Engineer: The target is an Rrf2 family transcriptional regulator from Bacillales: MEDLLQLSYLGKTNFIVAIKSLAILANEKKLVTSSTLTEKLNVESSFIRKVLAKLMQEKMVEGFEGRYGGYKLVVNPEKTTLYDVYVAIVKDAHPTKMDKEIDEMDKNILDILLEAQHKIKDVLSQYSINDLANSSLKKNLF

The starting design is a 92-residue minibinder: SEEYDERLRDAQENGYPAAAAYVDKDGYSVLQAEVKDEDGEWQVVRVRLRSEDPNYNALFDAQLDIFFGIDDEDVSDAEILAAFRRLQRAAQ

Folding the sequences together gives this model.
């Protein structure tokens, strides 16, 4: 049980960095460099590239690469919820542990996990990227 | 967009390769890059990917490898151009 929370912590790290990146981008009218994101978030450059790559794949971020490159939002930060970011980050992270034959216990476990996911959706859908961008500017929540 | 077009022109004038990866008005993922060929002539290459393409994930991964390869010292301009042309053909 406690080990599951630590495994989800790695997914949470990607999620937290994605949210912070989007919030920083939401506060800027021009491109934000990957160096700026690395410095503000105190993460490795390879890690931020993986997060940005995923956000670009999910059509949340655009980029320019080259000597004076940077990134900016594609999405409206007032209408993009933390649940939208969660779905984007975890979309391809599910394990392929199930084959086509699932037993009764597997079905019950999936039902319980689906209920947990619905509760996560309910909470995360209450907050937009814009809500966090404003909080970061005013309250230093991170 | 005009911002990316202007930035790509500025990169050419200053002698660096560059790439823009963006979402166009129709929702397509676009990669446009400008690199020099072996003769020193600027080549402009552009690839447009639809999410409905059954190969979208593989093509988008190839698109991103090229995009990040622009700033990679271990990837030559010729390798980038060859990868772009392969991606262009595959995305048709």
């Amino acid at each position: 049980m406690e080990d599951l929370l630590q495994l989800s912590y790695l997914g949470k790290t990607n999620f937290i960095v994605a949210i912070k990146s989007l919030a920083i981008l939401a506060n800027e009218k021009k491109l934000v460099t990957s160096s700026t994101l690395t410095e503000k978030l105190n993460v490795e450059s390879s890690f931020i590239r993986k997060v940005l790559a995923k956000l670009m794949q999910e059509k949340m971020v655009e980029g320019f690469e080259g000597r004076y490159g940077g990134y900016k939002l594609v999405v409206n930060p007032e209408k993009t919820t933390l649940y939208d970011v969660y779905v984007a980050i975890v979309k391809d992270a599910h394990p392929t542990k199930m084959d086509k034959e699932i037993d009764e216990m597997d079905k019950n476990i999936l039902d319980i996990l689906l209920e947990a996911q619905h509760k996560i959706k309910d909470v995360l859908s209450q907050y937009s990227i814009n809500d966090l961008a404003n909080s970061s500017l005013k309250k230093n929540l991170f | 967009s005009e911002e990316y077009d202007e930035r790509l022109r500025d990169a050419q004038e200053n002698g660096y390769p560059a790439a823009a990866a963006y979402v166009d008005k129709d929702g397509y993922s676009v990669l446009q890059a400008e690199v020099k060929d072996e003769d020193g002539e600027w080549q402009v290459v552009r690839v447009r990917l639809r999410s409905e393409d059954p190969n979208y994930n593989a093509l988008f991964d190839a698109q991103l490898d090229i995009f990040f390869g622009i700033d990679d010292e271990d990837v030559s301009d010729a390798e980038i151009l060859a990868a772009f042309r392969r991606l262009q053909r595959a995305a048709q």

How does it sit?

Analyst: Every structure and outcome here is computed, with no experimental confirmation. The binder's first strand pairs with a target strand, its A19 and A21 making backbone hydrogen bonds with target E65 and G63. Binder Y4, R7 and L8, on the first helix, gather around target F64. On the second helix, binder F60, L64, F67 and F68 lie against the target's helical surface of R49, A53, M56 and Q57.

Engineer: Should A21→Y, in the binder's first strand, go into affinity maturation?

Analyst: It is optional; predicted binding is about the same. Tyrosine keeps the backbone bond with target G63, and also rests against target M56 and hydrogen-bonds to its backbone. The extra contacts bring no clear benefit, so the starting design remains the incumbent, the best so far.

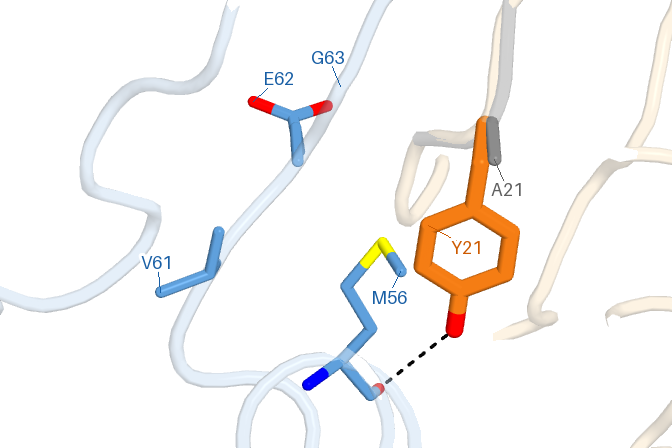
A21→Y, with the old side chain gray, the new one orange, and target M56, V61, E62 and G63 blue. Throughout, dashed lines are the polar contacts of just the one model drawn; the text goes by what most predictions agree on, which may be fewer bonds.

Engineer: True or false: A19→I would impair recognition of the target.

Analyst: True, and severely in the prediction. Alanine pairs its backbone with target E65, whereas the isoleucine variant cannot be placed reliably. A branched side chain may crowd the paired strands, though that is an inference. Alanine stays.

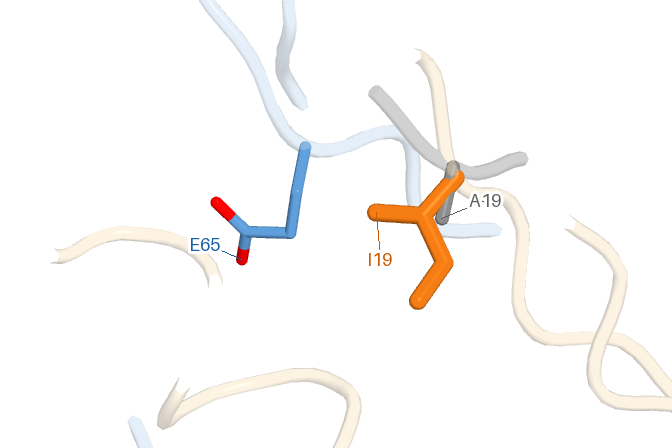
A19→I beside target E65.

Engineer: Is complex formation favoured or disfavoured by F60→Y, on the second helix?

Analyst: It is predicted to be disfavoured. Phenylalanine lies against target M56 and Q57. Tyrosine hydrogen-bonds to the Q57 backbone but leaves M56, while binder V23, L64 and I70 lose packing too. Accommodating the hydroxyl may shift the helix, and the change is dropped.

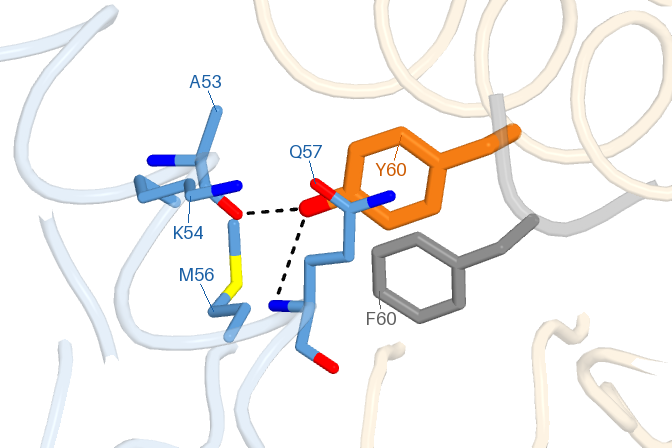
F60→Y with target A53, K54, M56 and Q57.

Engineer: What verdict would you give V23→I, in the first strand?

Analyst: Very unfavourable; predicted binding falls sharply. Valine nestles against target K59 and V74, with its backbone bonded to target E62. Isoleucine leaves the binding arrangement uncertain, perhaps because there is no room for another carbon. Valine is kept.

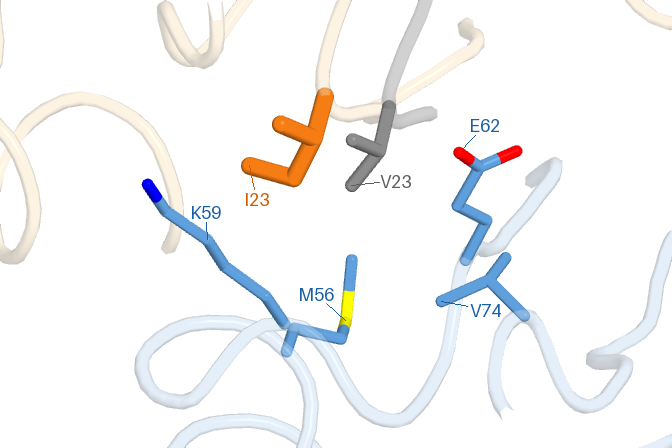
V23→I among target M56, K59, E62 and V74.

Engineer: Does D71→K, on the second helix, improve complementarity?

Analyst: No, modelled binding worsens. Aspartate forms a salt bridge with target R49 while sitting near the negative target E65. Lysine could relieve that repulsion but would face the positive R49, a possible net cost. With no dependable pose to check this against, the reason is tentative. Aspartate stays.

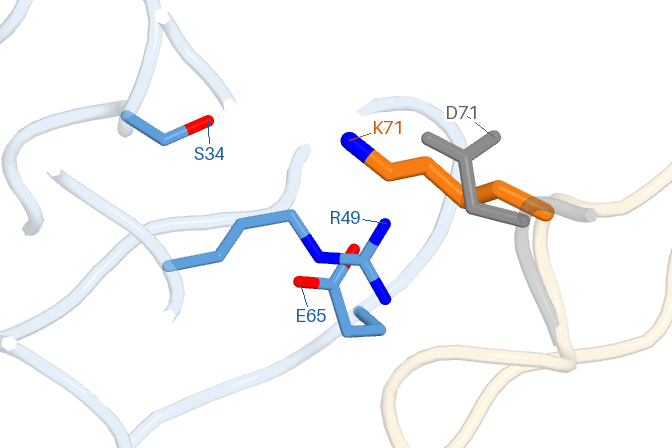
D71→K with target S34, R49 and E65.

Engineer: Should N57→D, on the same helix, go forward?

Analyst: No; it is predicted to undermine binding. Asparagine hydrogen-bonds to target Q57. The variant's placement is uncertain, but aspartate adds a charge and loses the amide's hydrogen-bond donor, and either could matter.

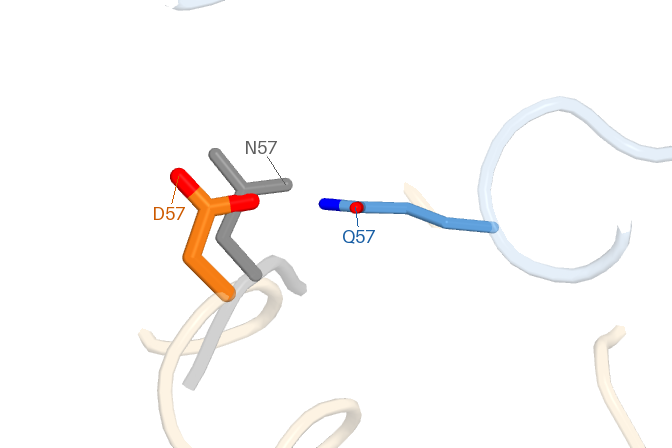
N57→D beside target Q57.

Engineer: True or false: R7→M, on the first helix, would impair recognition.

Analyst: False; predicted recognition improves. Arginine lies against target L31 and F64 and hydrogen-bonds to the backbone of target Y68. Methionine keeps that packing without the bond, and binder F68 loses touch with target A53. A neutral, flexible side chain probably suits the greasy L31 and F64 patch better than a charged one. This design becomes the incumbent.

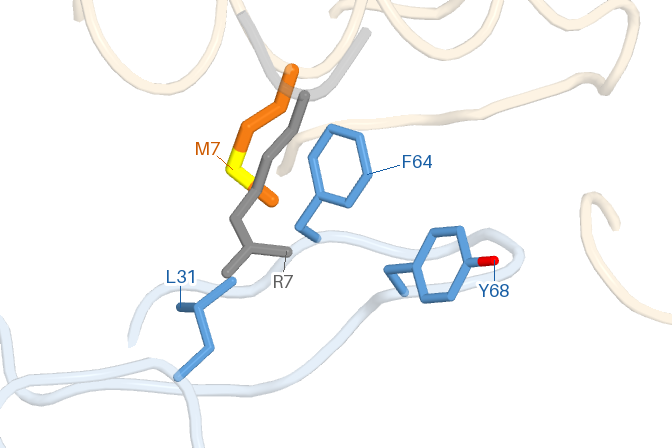
R7→M with target L31, F64 and Y68.

Engineer: Is complex formation favoured or disfavoured by M7→S?

Analyst: Disfavoured, by prediction. Methionine spans target L31 and F64, while serine reaches only F64. It seems too short and polar to cover the patch, so methionine stays.

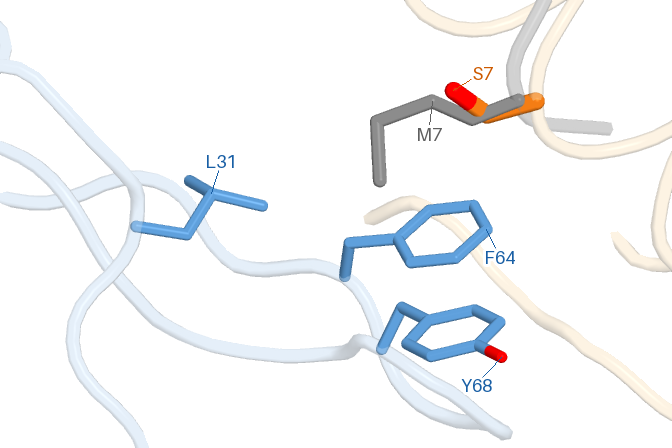
M7→S with target L31, F64 and Y68.

Engineer: What is your verdict on M7→Q?

Analyst: Unfavourable; computed binding goes down. Glutamine is about as long as methionine, yet it too keeps target F64 and loses L31. That suggests the position needs nonpolar character as well as reach. The incumbent stands.

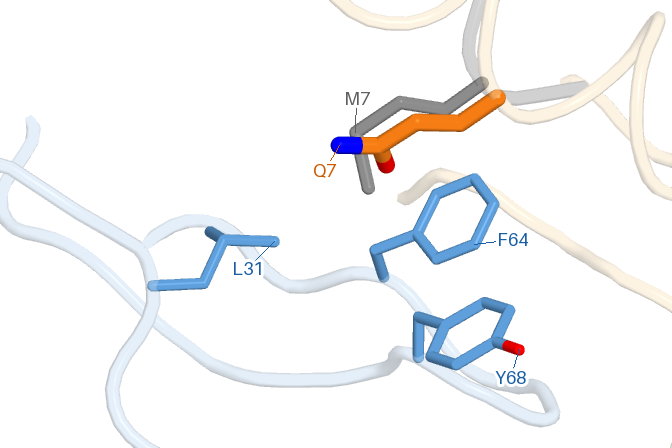
M7→Q with target L31, F64 and Y68.

Engineer: Does F68→D, on the second helix, improve the fit?

Analyst: No, predicted binding is essentially unchanged. Phenylalanine rests against target R49. Aspartate forms a salt bridge with it instead, but brings negative charge near target E65. Binder L64 also loses target M56, and binder F67 loses target Y71. Gains and losses may cancel, and phenylalanine is retained.

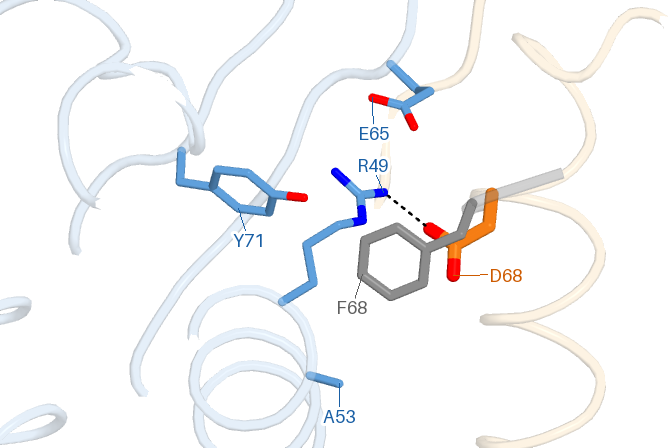
F68→D among target R49, A53, E65 and Y71.

Engineer: With M7 now in the binder, should F60→Y go into affinity maturation?

Analyst: No; here it is predicted to undermine binding badly. Tyrosine hydrogen-bonds to the backbones of target A53 and Q57 but again gives up target M56. Binder L64 also leaves M56, and binder S51 loses a hydrogen bond to target K59. In both backgrounds, new polar bonds seem a poor exchange for phenylalanine's fit.

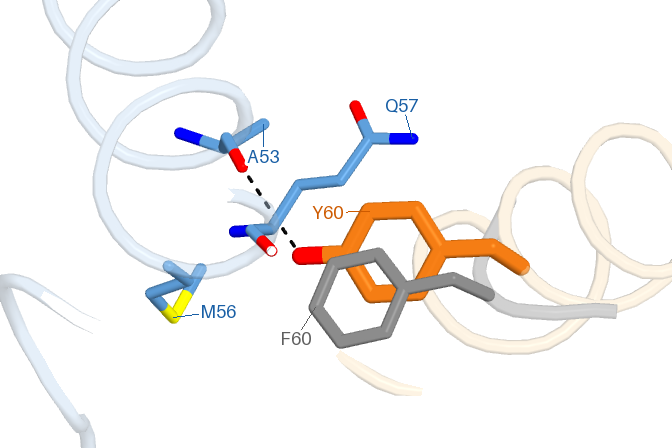
F60→Y with target A53, M56 and Q57.

Engineer: True or false: A20→L, in the first strand, would impair recognition.

Analyst: True; the predicted loss is large. Leucine touches target F64 just as alanine does, but binder Y4 no longer packs against target E62 and F64. The bulkier side chain probably displaces its own neighbour, so alanine stays.

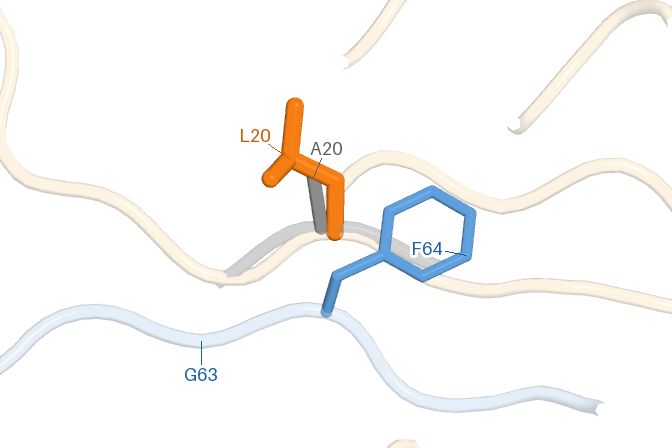
A20→L beside target G63 and F64.

Engineer: Does F60→T favour or disfavour complex formation?

Analyst: It strongly disfavours it in the prediction. Phenylalanine covers target M56 and Q57, and no trustworthy arrangement emerges with threonine. It is smaller, more polar and less suited to a helix, so it presumably cannot replace the ring. The incumbent holds.

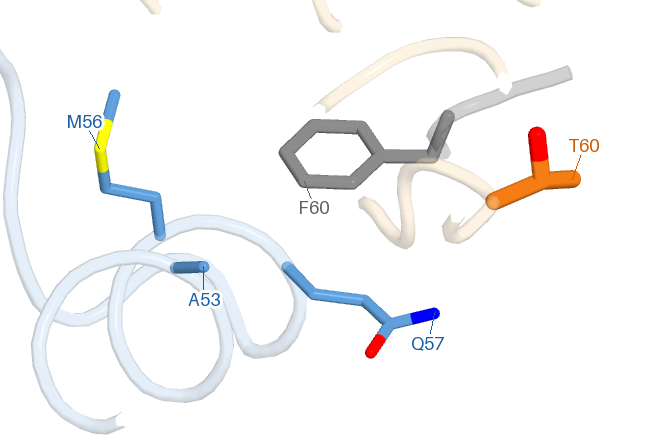
F60→T laid onto the earlier design's pose, with target A53, M56 and Q57.

Engineer: What verdict would you give I70→K, on the second helix?

Analyst: Very unfavourable; expected binding drops steeply. Isoleucine lies against target E65. Lysine might look like a natural partner for glutamate, but the variant has no reliable placement. Nonpolar packing may matter more here than an opposite charge, and isoleucine is kept.

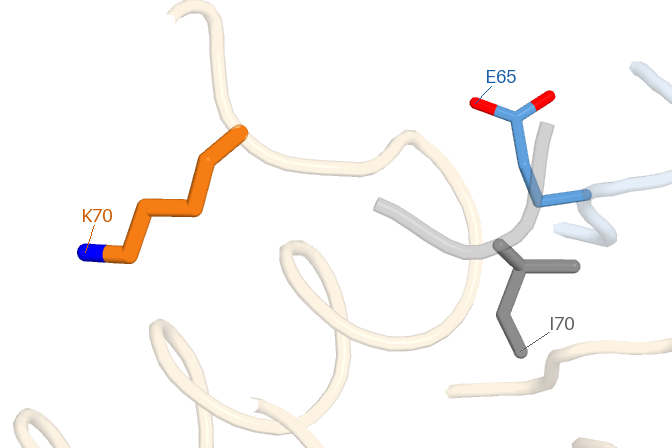
I70→K laid onto the earlier design's pose, beside target E65.

Engineer: Does G27→Y, in the second strand, improve complementarity?

Analyst: No, modelled binding worsens. Glycine's backbone hydrogen-bonds to target K59, while tyrosine finds no lasting contact. The bonds from binder S51 to target K59 and binder Y4 to target E62 also vanish, although binder Y4 and F68 gain packing. The ring may disturb the approach to K59, so glycine stays.

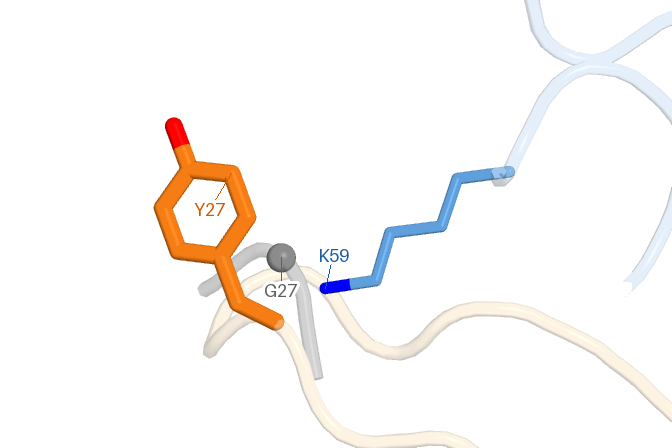
G27→Y near target K59.

Engineer: Should S51→V, in a binder loop, go forward?

Analyst: No; it is predicted to weaken binding greatly. Serine hydrogen-bonds to target K59, whereas valine has no hydroxyl and only grazes it. Binder F68 regains target A53, apparently without compensating. Like the previous trial, this suggests that K59 needs polar partners.

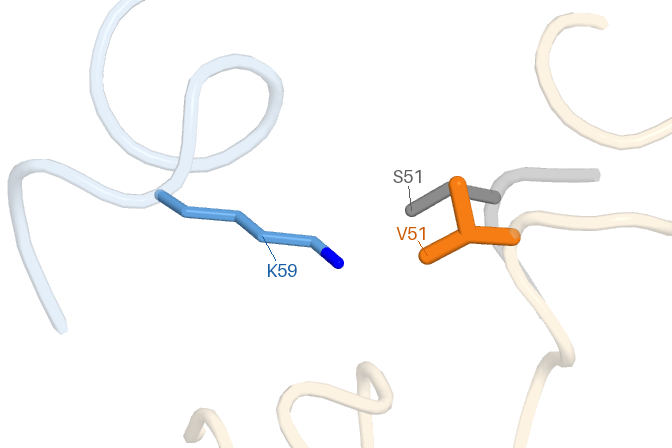
S51→V near target K59.

Engineer: True or false: F67→A, on the second helix, would impair recognition.

Analyst: True, by a wide predicted margin. The ring touches target M56, G63, F64, E65 and Y71, bridging the target's helix and strands. The alanine variant cannot be positioned with confidence, plausibly because a methyl group leaves that space empty. Phenylalanine stays.

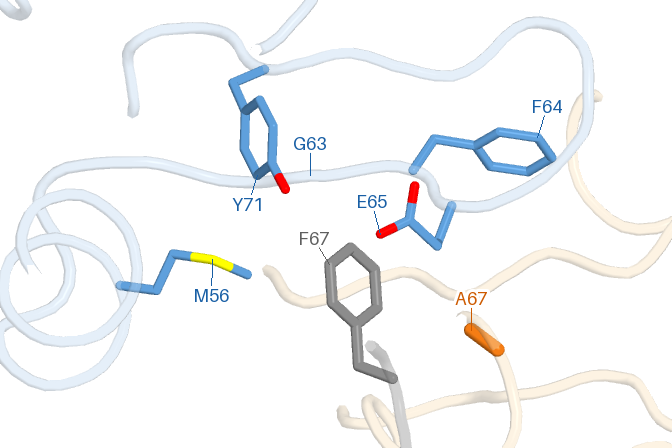
F67→A laid onto the earlier design's pose, with target M56, G63, F64, E65 and Y71.

Engineer: Is complex formation favoured or disfavoured by Y22→H, in the first strand?

Analyst: It is predicted to be favoured. Both rings lie against target E62, so the local contact does not explain the gain. Elsewhere, binder N14 gains packing with target R67, and binder F68 with target A53 and M56, while binder A20 leaves target F64 and binder L64 leaves target M56. The smaller ring may let the interface settle differently. The change joins the incumbent.

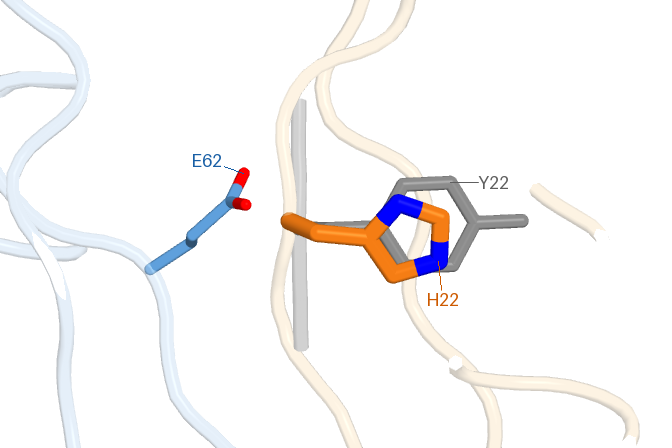
Y22→H beside target E62.

Engineer: Which design is best overall?

Analyst: The one carrying R7→M + Y22→H. It is predicted to bind far better than the starting design, with a confidently modelled interface: SEEYDEMLRDAQENGYPAAAAHVDKDGYSVLQAEVKDEDGEWQVVRVRLRSEDPNYNALFDAQLDIFFGIDDEDVSDAEILAAFRRLQRAAQ

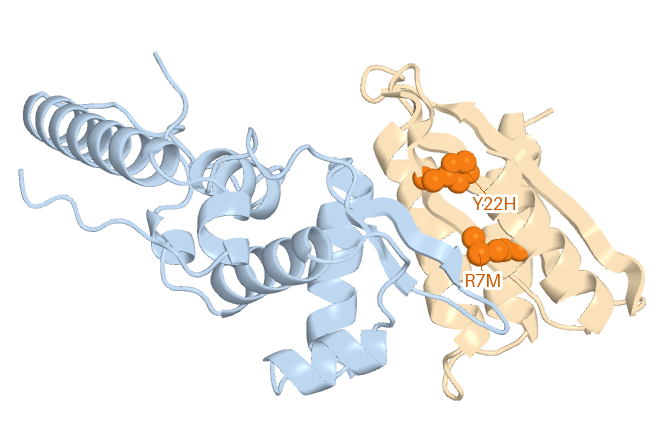
The final complex, with the target pale blue, the binder pale orange, and the side chains from R7→M + Y22→H as orange spheres.

Engineer: So what does this target want from a binder?

Analyst: The predictions favour a strand paired with target G63 and E65, flanked by closely fitted nonpolar side chains. On the binder's strand, that means alanine at 19 and 20, histidine over tyrosine at 22, and valine at 23, while 21 tolerates tyrosine. A long, nonpolar methionine at binder position 7 suits target L31 and F64. On the second helix, they favour phenylalanine at 60 and 67 against target M56, and isoleucine at 70, while 68 accepts phenylalanine or aspartate.

Around that core, they favour polar partners: binder S51 and the backbone of binder G27 for target K59, the neutral amide of binder N57 for target Q57, and an acidic group for target R49, supplied by binder D71 at the start and D72 in the final design. They argue against extra bulk at binder positions 19, 20, 23 and 27, serine or glutamine at 7, a hydroxyl at 60, a small side chain at 67, and lysine at 70 or 71.